The target was a DUF1541 domain-containing protein from Enterococcaceae, possibly a single domain of the full protein. Its binding site spanned strands and loops, mixing nonpolar side chains with polar and charged ones.

Target sequence: MNHMDHMHHDESSHLPPGIKVATNVKYPVGARIELLTDHMSDMYHAKAIVDGVYDTTVYSVTYNDTNTNEQITDHKWVVDGEVKYEGSVEVGEQVTILAKHMPGMQGATGTIERMTTEPVYMIDYYSSDQDRWIKNHQWVVESEIKSGEE

Starting minibinder, 74 residues: MESVRDRVFRPLFELLDELEEKRELDPHVLEYWRKMSDRLANKAEREKKSDEKIEKIGLILYNAIMKWLEEQRQ

Computed backbone of the complex, before any changes:
């Protein structure tokens, strides 16, 4: 067992149950990367640093916000330990969201829109809109990032 | 005389601007509340909601923001 298994349990945020540290990763913890996604308005091309890399099933979900009942479409991403379901899960099935990434998520009933098993990353990224580093952002997947060294 | 919409939403956006300036909330939380408040204000205008419904929307947003702030300070 390597020391990667313990890097984030004690320091920054709770990890969902059942999540495992990935051992075959393109971008290790501490790597400087560039974001290729726009989950948040200022993420595209933002500088980021990898905080953790994990192996789990990853989902996008559509749900009704628990504060306002407004539909949030295709929210990316939640991991398997952040949803509750009976039996197996498939695209189109309903789950209960346990994730707390932002207000209005926890306890909502969501519908699975997409599923993937590529490595999932917790990152710090630099927000140009807020002129500061945003810490411990969960989640981006490996296809959504590239090396920031070049 | 100030419209119900202005009375409800202007203070919400001013609060969020102040919280951002003081850096008292997680940026994800601030973006969420800005987006949700803007979305609901625009929807209420588009759908021509009554003053009573606009006030209810504002109360939902205000109470939810204040509850989140209190939870973060613990």

The binder's second helix supplied most of the starting interface. Near its beginning, Pro27, His28 and Glu31 met the target around Met40, Ser41 and Ile134. Binder Val29, Tyr32 and Trp33 gathered around target Pro103, while binder Met36, Arg39, Leu40 and Lys43 surrounded target Glu70. All structures and effects came from computer predictions and comparisons between them, and none was measured.

The first mutant, Leu40→Ala in helix 2, gave a large predicted loss against the starting design. Leucine had rested against target Thr68 and Glu70, and with alanine the binder could no longer be placed reliably. A lone methyl group was probably too short to cover that surface.

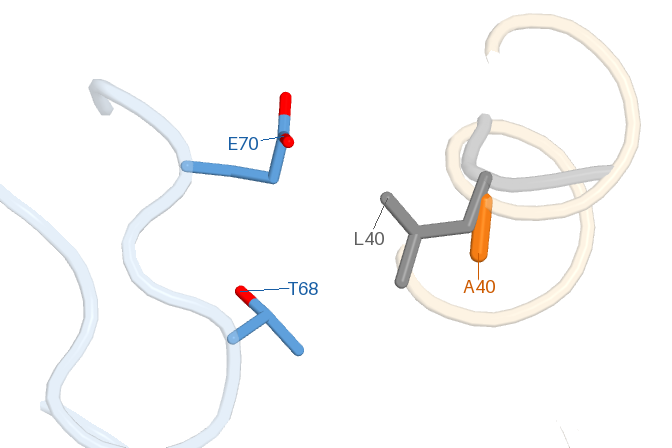
Leu40→Ala laid onto the earlier pose, with the old side chain in gray, the new one in orange, and target Thr68 and Glu70 in blue. Each close-up shows one of several predicted models, with close polar atoms joined by dashes; some don't hold up in repeat predictions, and the text doesn't count them.

With Glu31→Gln, also in helix 2, the modelled interaction got stronger. Glutamate had touched target Met40 and hydrogen-bonded to Ser41, whereas glutamine bonded to target Tyr125. Nearby, the backbone of binder Pro27 gained a hydrogen bond to target Gln130, and binder His28 traded target Met40 for Ile134. A neutral amide of the same length may have suited the neighbourhood of target Asp42 better than a negative charge did. This mutant became the current lead.

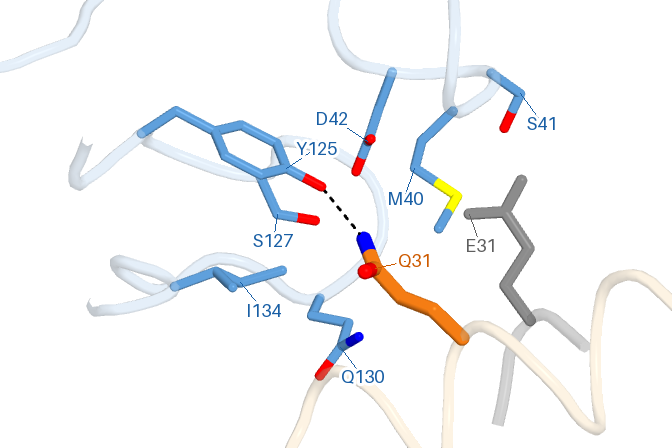
Glu31→Gln among target Met40, Ser41, Asp42 and Tyr125.

Pro27→Asn, at the start of helix 2, was predicted to be harmless but no improvement. Proline had leaned on target Arg132 and Ile134, with its backbone bonded to Gln130. Asparagine touched target Gln130 and Ile134 and hydrogen-bonded to Asp42 and Tyr125, while binder Gln31 lost its own bond to that tyrosine. The exchanges apparently cancelled, and proline was retained.

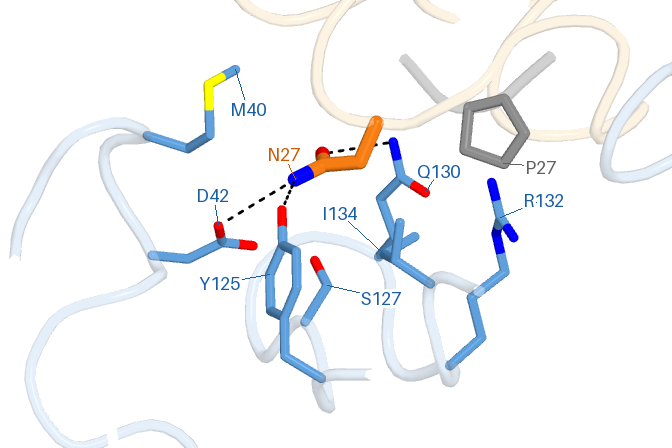
Pro27→Asn with target Asp42, Tyr125, Gln130, Arg132 and Ile134.

Tyr32→Lys made the modelled interaction far weaker than in the current lead. This helix 2 tyrosine had lain against target Asp65, Met102 and Pro103 and hydrogen-bonded to Asp65 and Asn67. Lysine might in principle have paired with the aspartate, but no dependable binding arrangement emerged. A flexible, charged chain was probably a poor substitute for a ring on the nonpolar methionine and proline.

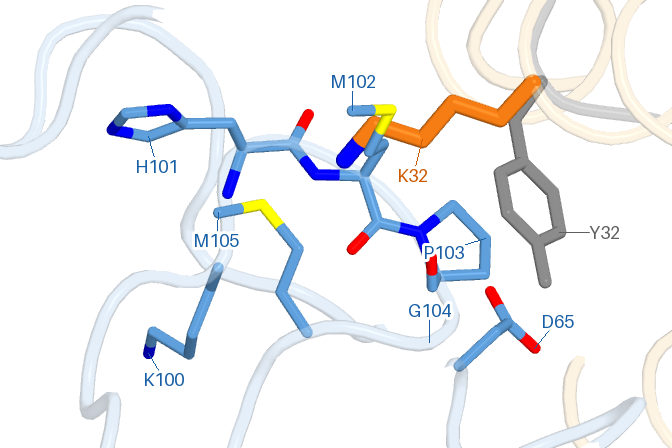
Tyr32→Lys laid onto the earlier pose, near target Asp65, Met102 and Pro103.

Further along helix 2, Arg39→Phe was predicted to be very harmful. Arginine had formed a salt bridge with target Glu70 and a hydrogen bond to the backbone of target Gln71. Phenylalanine offered neither a charge nor a side-chain donor, which likely explained why the binder's placement became uncertain.

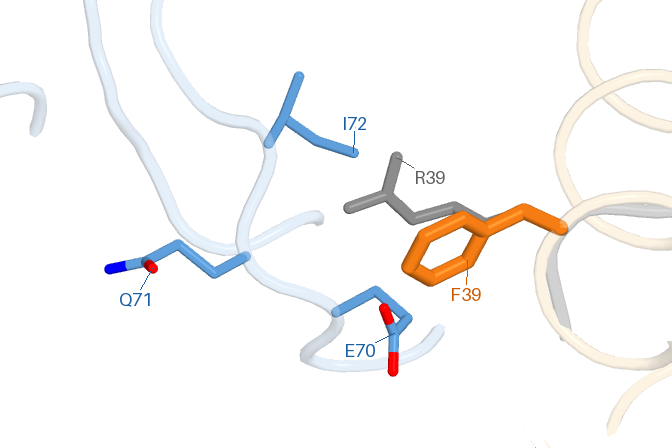
Arg39→Phe laid onto the earlier pose, beside target Glu70, Gln71 and Ile72.

A predicted loss followed Leu25→Lys, in the loop before helix 2. Leucine had only grazed target Arg132, and lysine found no lasting partner. The binder moved, losing the hydrogen bonds from its His28 to target His137 and from its Gln31 to target Tyr125. Repulsion between the new lysine and the target arginine may have contributed.

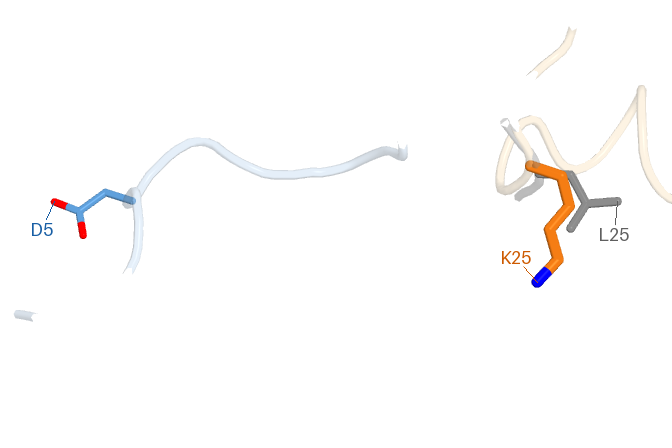
Leu25→Lys with target Asp5.

Leu61→Ala, in helix 3, weakened the modelled interaction. The leucine's marginal contact with target Thr68 disappeared and the binder shifted, separating its Pro27 from target Ile134 and its His28 from target His137. Because those losses lay away from the mutation, the leucine may have mattered mainly by supporting the arrangement of the binder's helices.

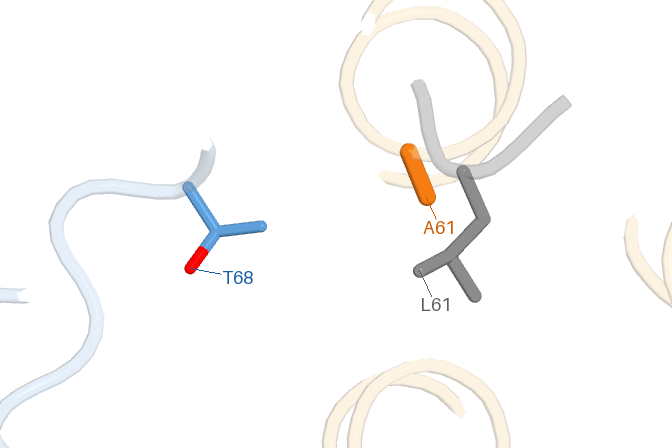
Leu61→Ala with target Thr68.

Trp68→His, later in helix 3, left predicted binding about the same and was not carried forward. Histidine met target Pro103 as tryptophan had, suggesting that a smaller ring could serve here. The binder settled differently, with its Gln31 switching from target Tyr125 to Ser41 and its His28 leaving target His137, at no evident net cost.

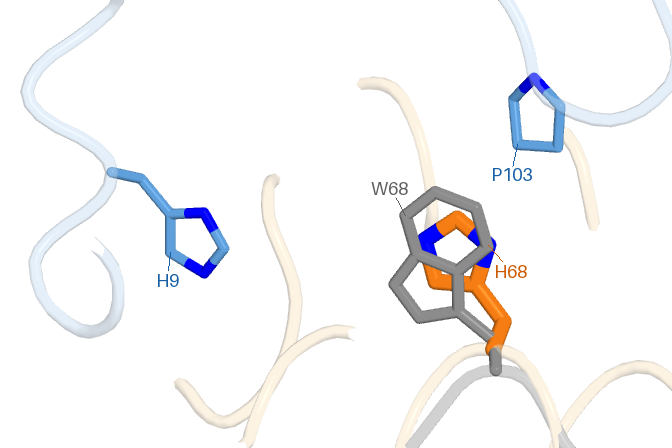
Trp68→His with target His9 and Pro103.

Tyr32→Arg produced a large predicted loss. The tyrosine's fit against target Asp65, Asn67, Met102 and Pro103 gave way to a complex that could not be modelled with confidence. Despite its flat, hydrogen-bonding tip, arginine fared like lysine, strengthening the inference that this position needed a hydrophobic ring more than a charge to match the target aspartate.

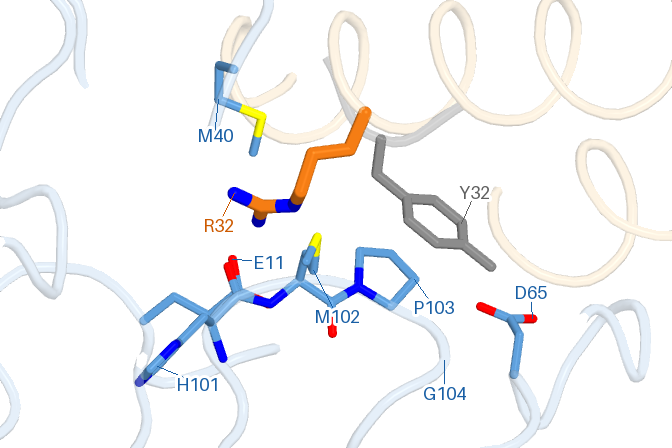
Tyr32→Arg laid onto the earlier pose, near target Asp65, His101, Met102 and Pro103.

The mutation Gln31→Asn was predicted to be harmful. Asparagine lay against target Met40 and did not make glutamine's hydrogen bond to target Tyr125. The binder also shifted, breaking the backbone bond from its Pro27 to target Gln130. Since the amide was preserved and only a methylene removed, reach seemed to matter here, and glutamine stayed.

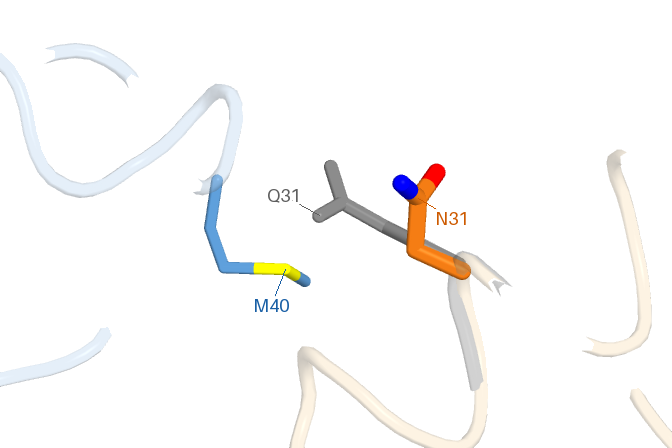
Gln31→Asn beside target Met40, with the earlier binder laid onto the new pose.

For Arg39→Trp, the modelled interaction became much weaker. No trustworthy docking remained once the arginine linking the binder to target Glu70 and the Gln71 backbone was gone. Tryptophan could donate a hydrogen bond, yet it did as poorly as phenylalanine, pointing to a need for positive charge on a long, flexible side chain.

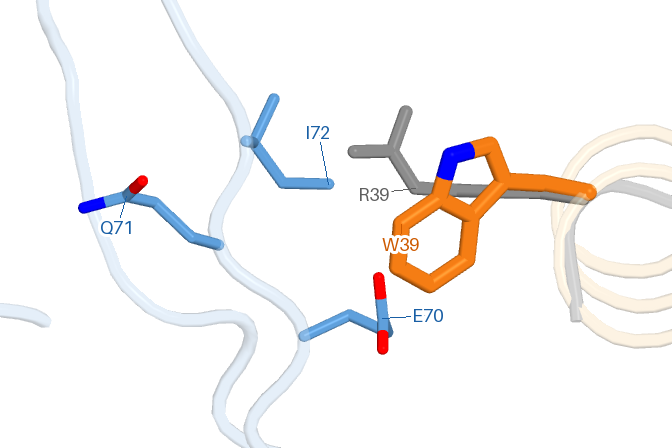
Arg39→Trp laid onto the earlier pose, beside target Glu70, Gln71 and Ile72.

Tyr32→Phe brought a predicted gain. Removing the hydroxyl ended the hydrogen bonds to target Asp65 and Asn67, but the ring stayed against Met102 and Pro103. The binder repositioned, and its loop formed new backbone hydrogen bonds, from Arg23 to target Arg132 and from Leu25 to target Gln130, while its Pro27 and His28 gave up some contacts. The ring thus appeared to be the useful part of tyrosine, and releasing the hydroxyl may have allowed a better overall fit. The current lead now carried Gln31 and Phe32.

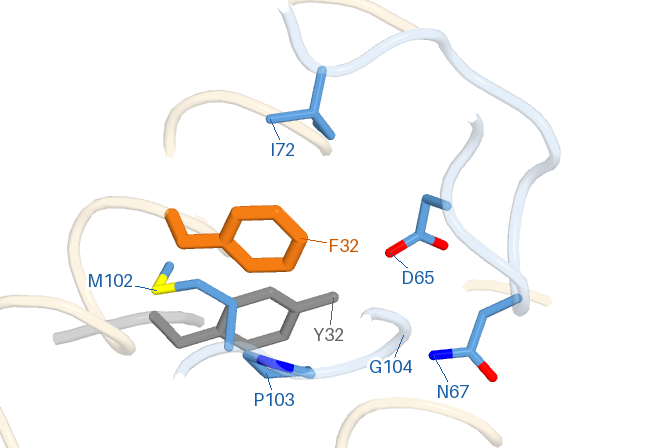
Tyr32→Phe with target Asp65, Asn67, Met102 and Pro103.

On that background, Pro27→Ile registered a predicted loss. Proline had contacted target Gln130 and Ile134, and isoleucine kept only Gln130. Its branched, nonpolar side chain may have fitted the start of the helix less well than the compact ring, without the compensating hydrogen bonds that asparagine had offered.

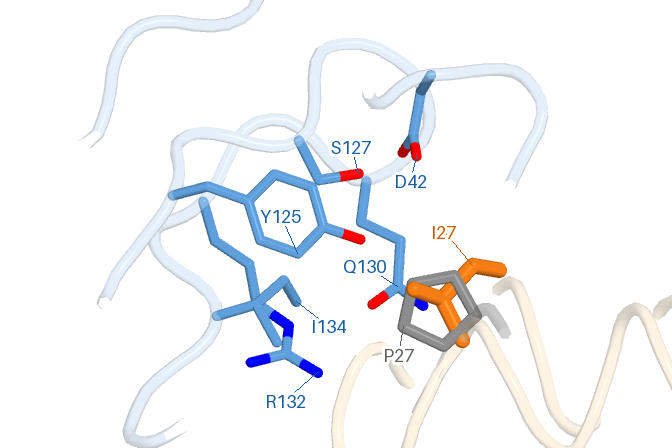
Pro27→Ile with target Asp42, Tyr125, Gln130 and Ile134.

Glu71→Ser, near the end of helix 3, made no appreciable difference to the modelled interaction. Neither residue engaged the target consistently. Elsewhere, binder Lys67 gained a hydrogen bond to target Asn67 and binder Trp68 reached target Met102, while the binder's loop lost backbone bonds to target Arg132. The mutation was not kept.

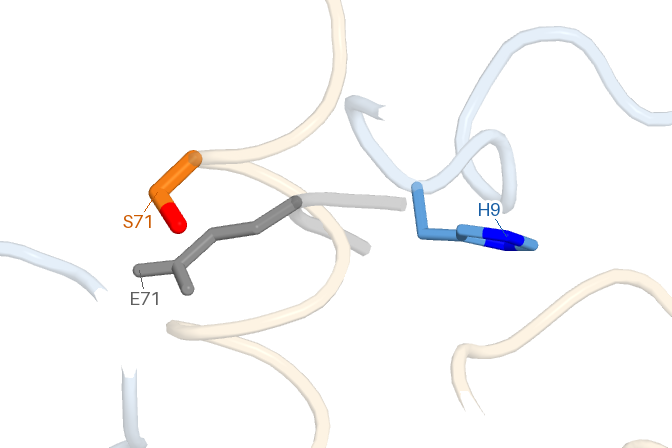
Glu71→Ser with target His9.

Lys43→His, in helix 2, was predicted to be severely harmful. The lysine's salt bridge to target Glu70 vanished, and histidine made no stable contact in its place. Binder Arg39 also stopped lying closely against that glutamate. Being shorter and mostly uncharged at neutral pH, histidine probably lacked both the reach and the charge required.

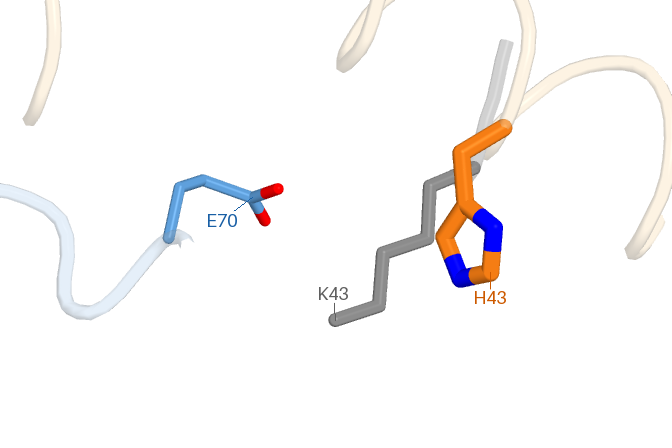
Lys43→His with target Glu70.

The modelled interaction weakened sharply with Val29→Tyr, early in helix 2. Valine had sat against target Pro103. Tyrosine kept that contact, touched target His101 and hydrogen-bonded to its backbone, while binder Asp26 reached target Ile134. These added contacts did not explain the loss, although the bulky ring may have been awkward to accommodate.

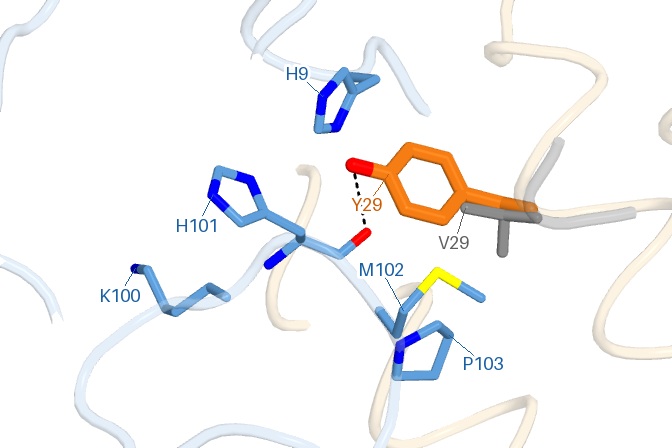
Val29→Tyr with target Lys100, His101, Met102 and Pro103.

Trp33→Phe, one helical turn further on, was predicted to be helpful. Both rings rested on target Pro103, so the contact changes lay elsewhere. Binder Asp26 gained a salt bridge to target Arg132, binder Pro27 met target Asp42, and binder His28 bonded to the backbone of target His101, while the loop's backbone bonds to target Arg132 were lost. The smaller ring may have let neighbouring residues seat more favorably. The mutation joined the current lead.

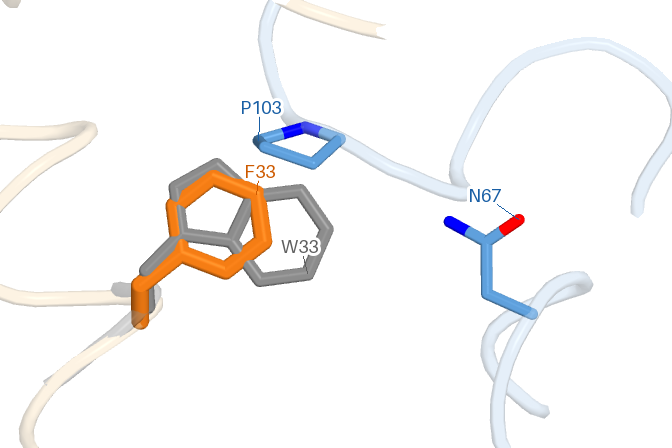
Trp33→Phe with target Asn67 and Pro103.

Pro11→Ala, in helix 1, was neutral in the prediction. Neither side chain had a persistent target contact, though binder Trp68 newly touched target His101. Alanine's usual advantage over proline within a helix did not translate into a better modelled interface, and the current lead stood.

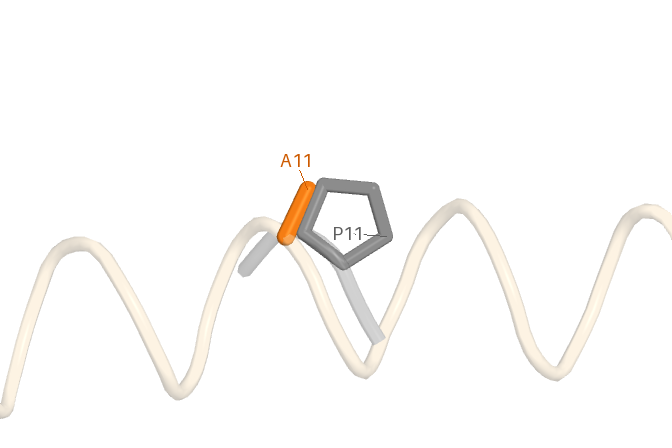
Pro11→Ala, with no target residue close enough to be drawn.

The best design overall combined Glu31→Gln, Tyr32→Phe and Trp33→Phe. Its interface was modelled with confidence, and its predicted interaction was far stronger than that of the starting design.

Final sequence: MESVRDRVFRPLFELLDELEEKRELDPHVLQFFRKMSDRLANKAEREKKSDEKIEKIGLILYNAIMKWLEEQRQ

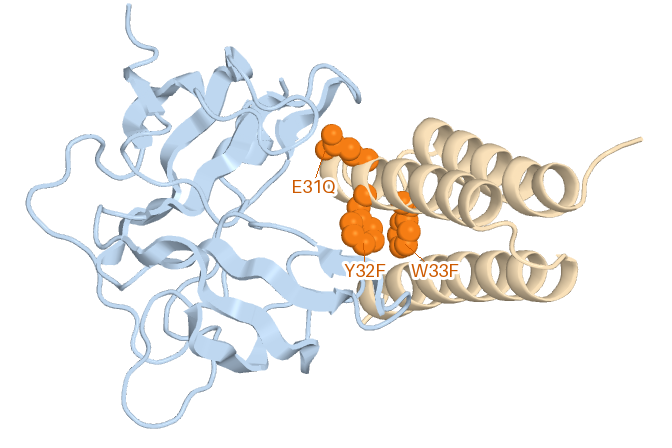
The final complex, with the target in pale blue, the binder in pale orange, and binder Gln31, Phe32 and Phe33 as orange spheres.

Taken together, the predictions favored a binder helix that joined a nonpolar patch on the target to an acidic one. Around target Met102 and Pro103, they preferred phenylalanine at binder positions 32 and 33 and a compact valine at 29, with either tryptophan or histidine accepted at 68. Around target Thr68 and Glu70, they favored the long, positive side chains of binder Arg39 and Lys43, with Leu40 providing hydrophobic cover.

Near the start of that helix, glutamine was preferred at binder position 31, apparently for its length and neutral amide. Its partner in the final model was the backbone of target Ser41, so the earlier bond to target Tyr125 was not essential. Binder position 27 accepted proline or asparagine, and the leucines at 25 and 61 were worth keeping despite little direct contact. Above all, the predictions argued against positive charge at binder position 32, aromatic rings at 39, histidine at 43, tyrosine at 29 and trimming position 40 to alanine.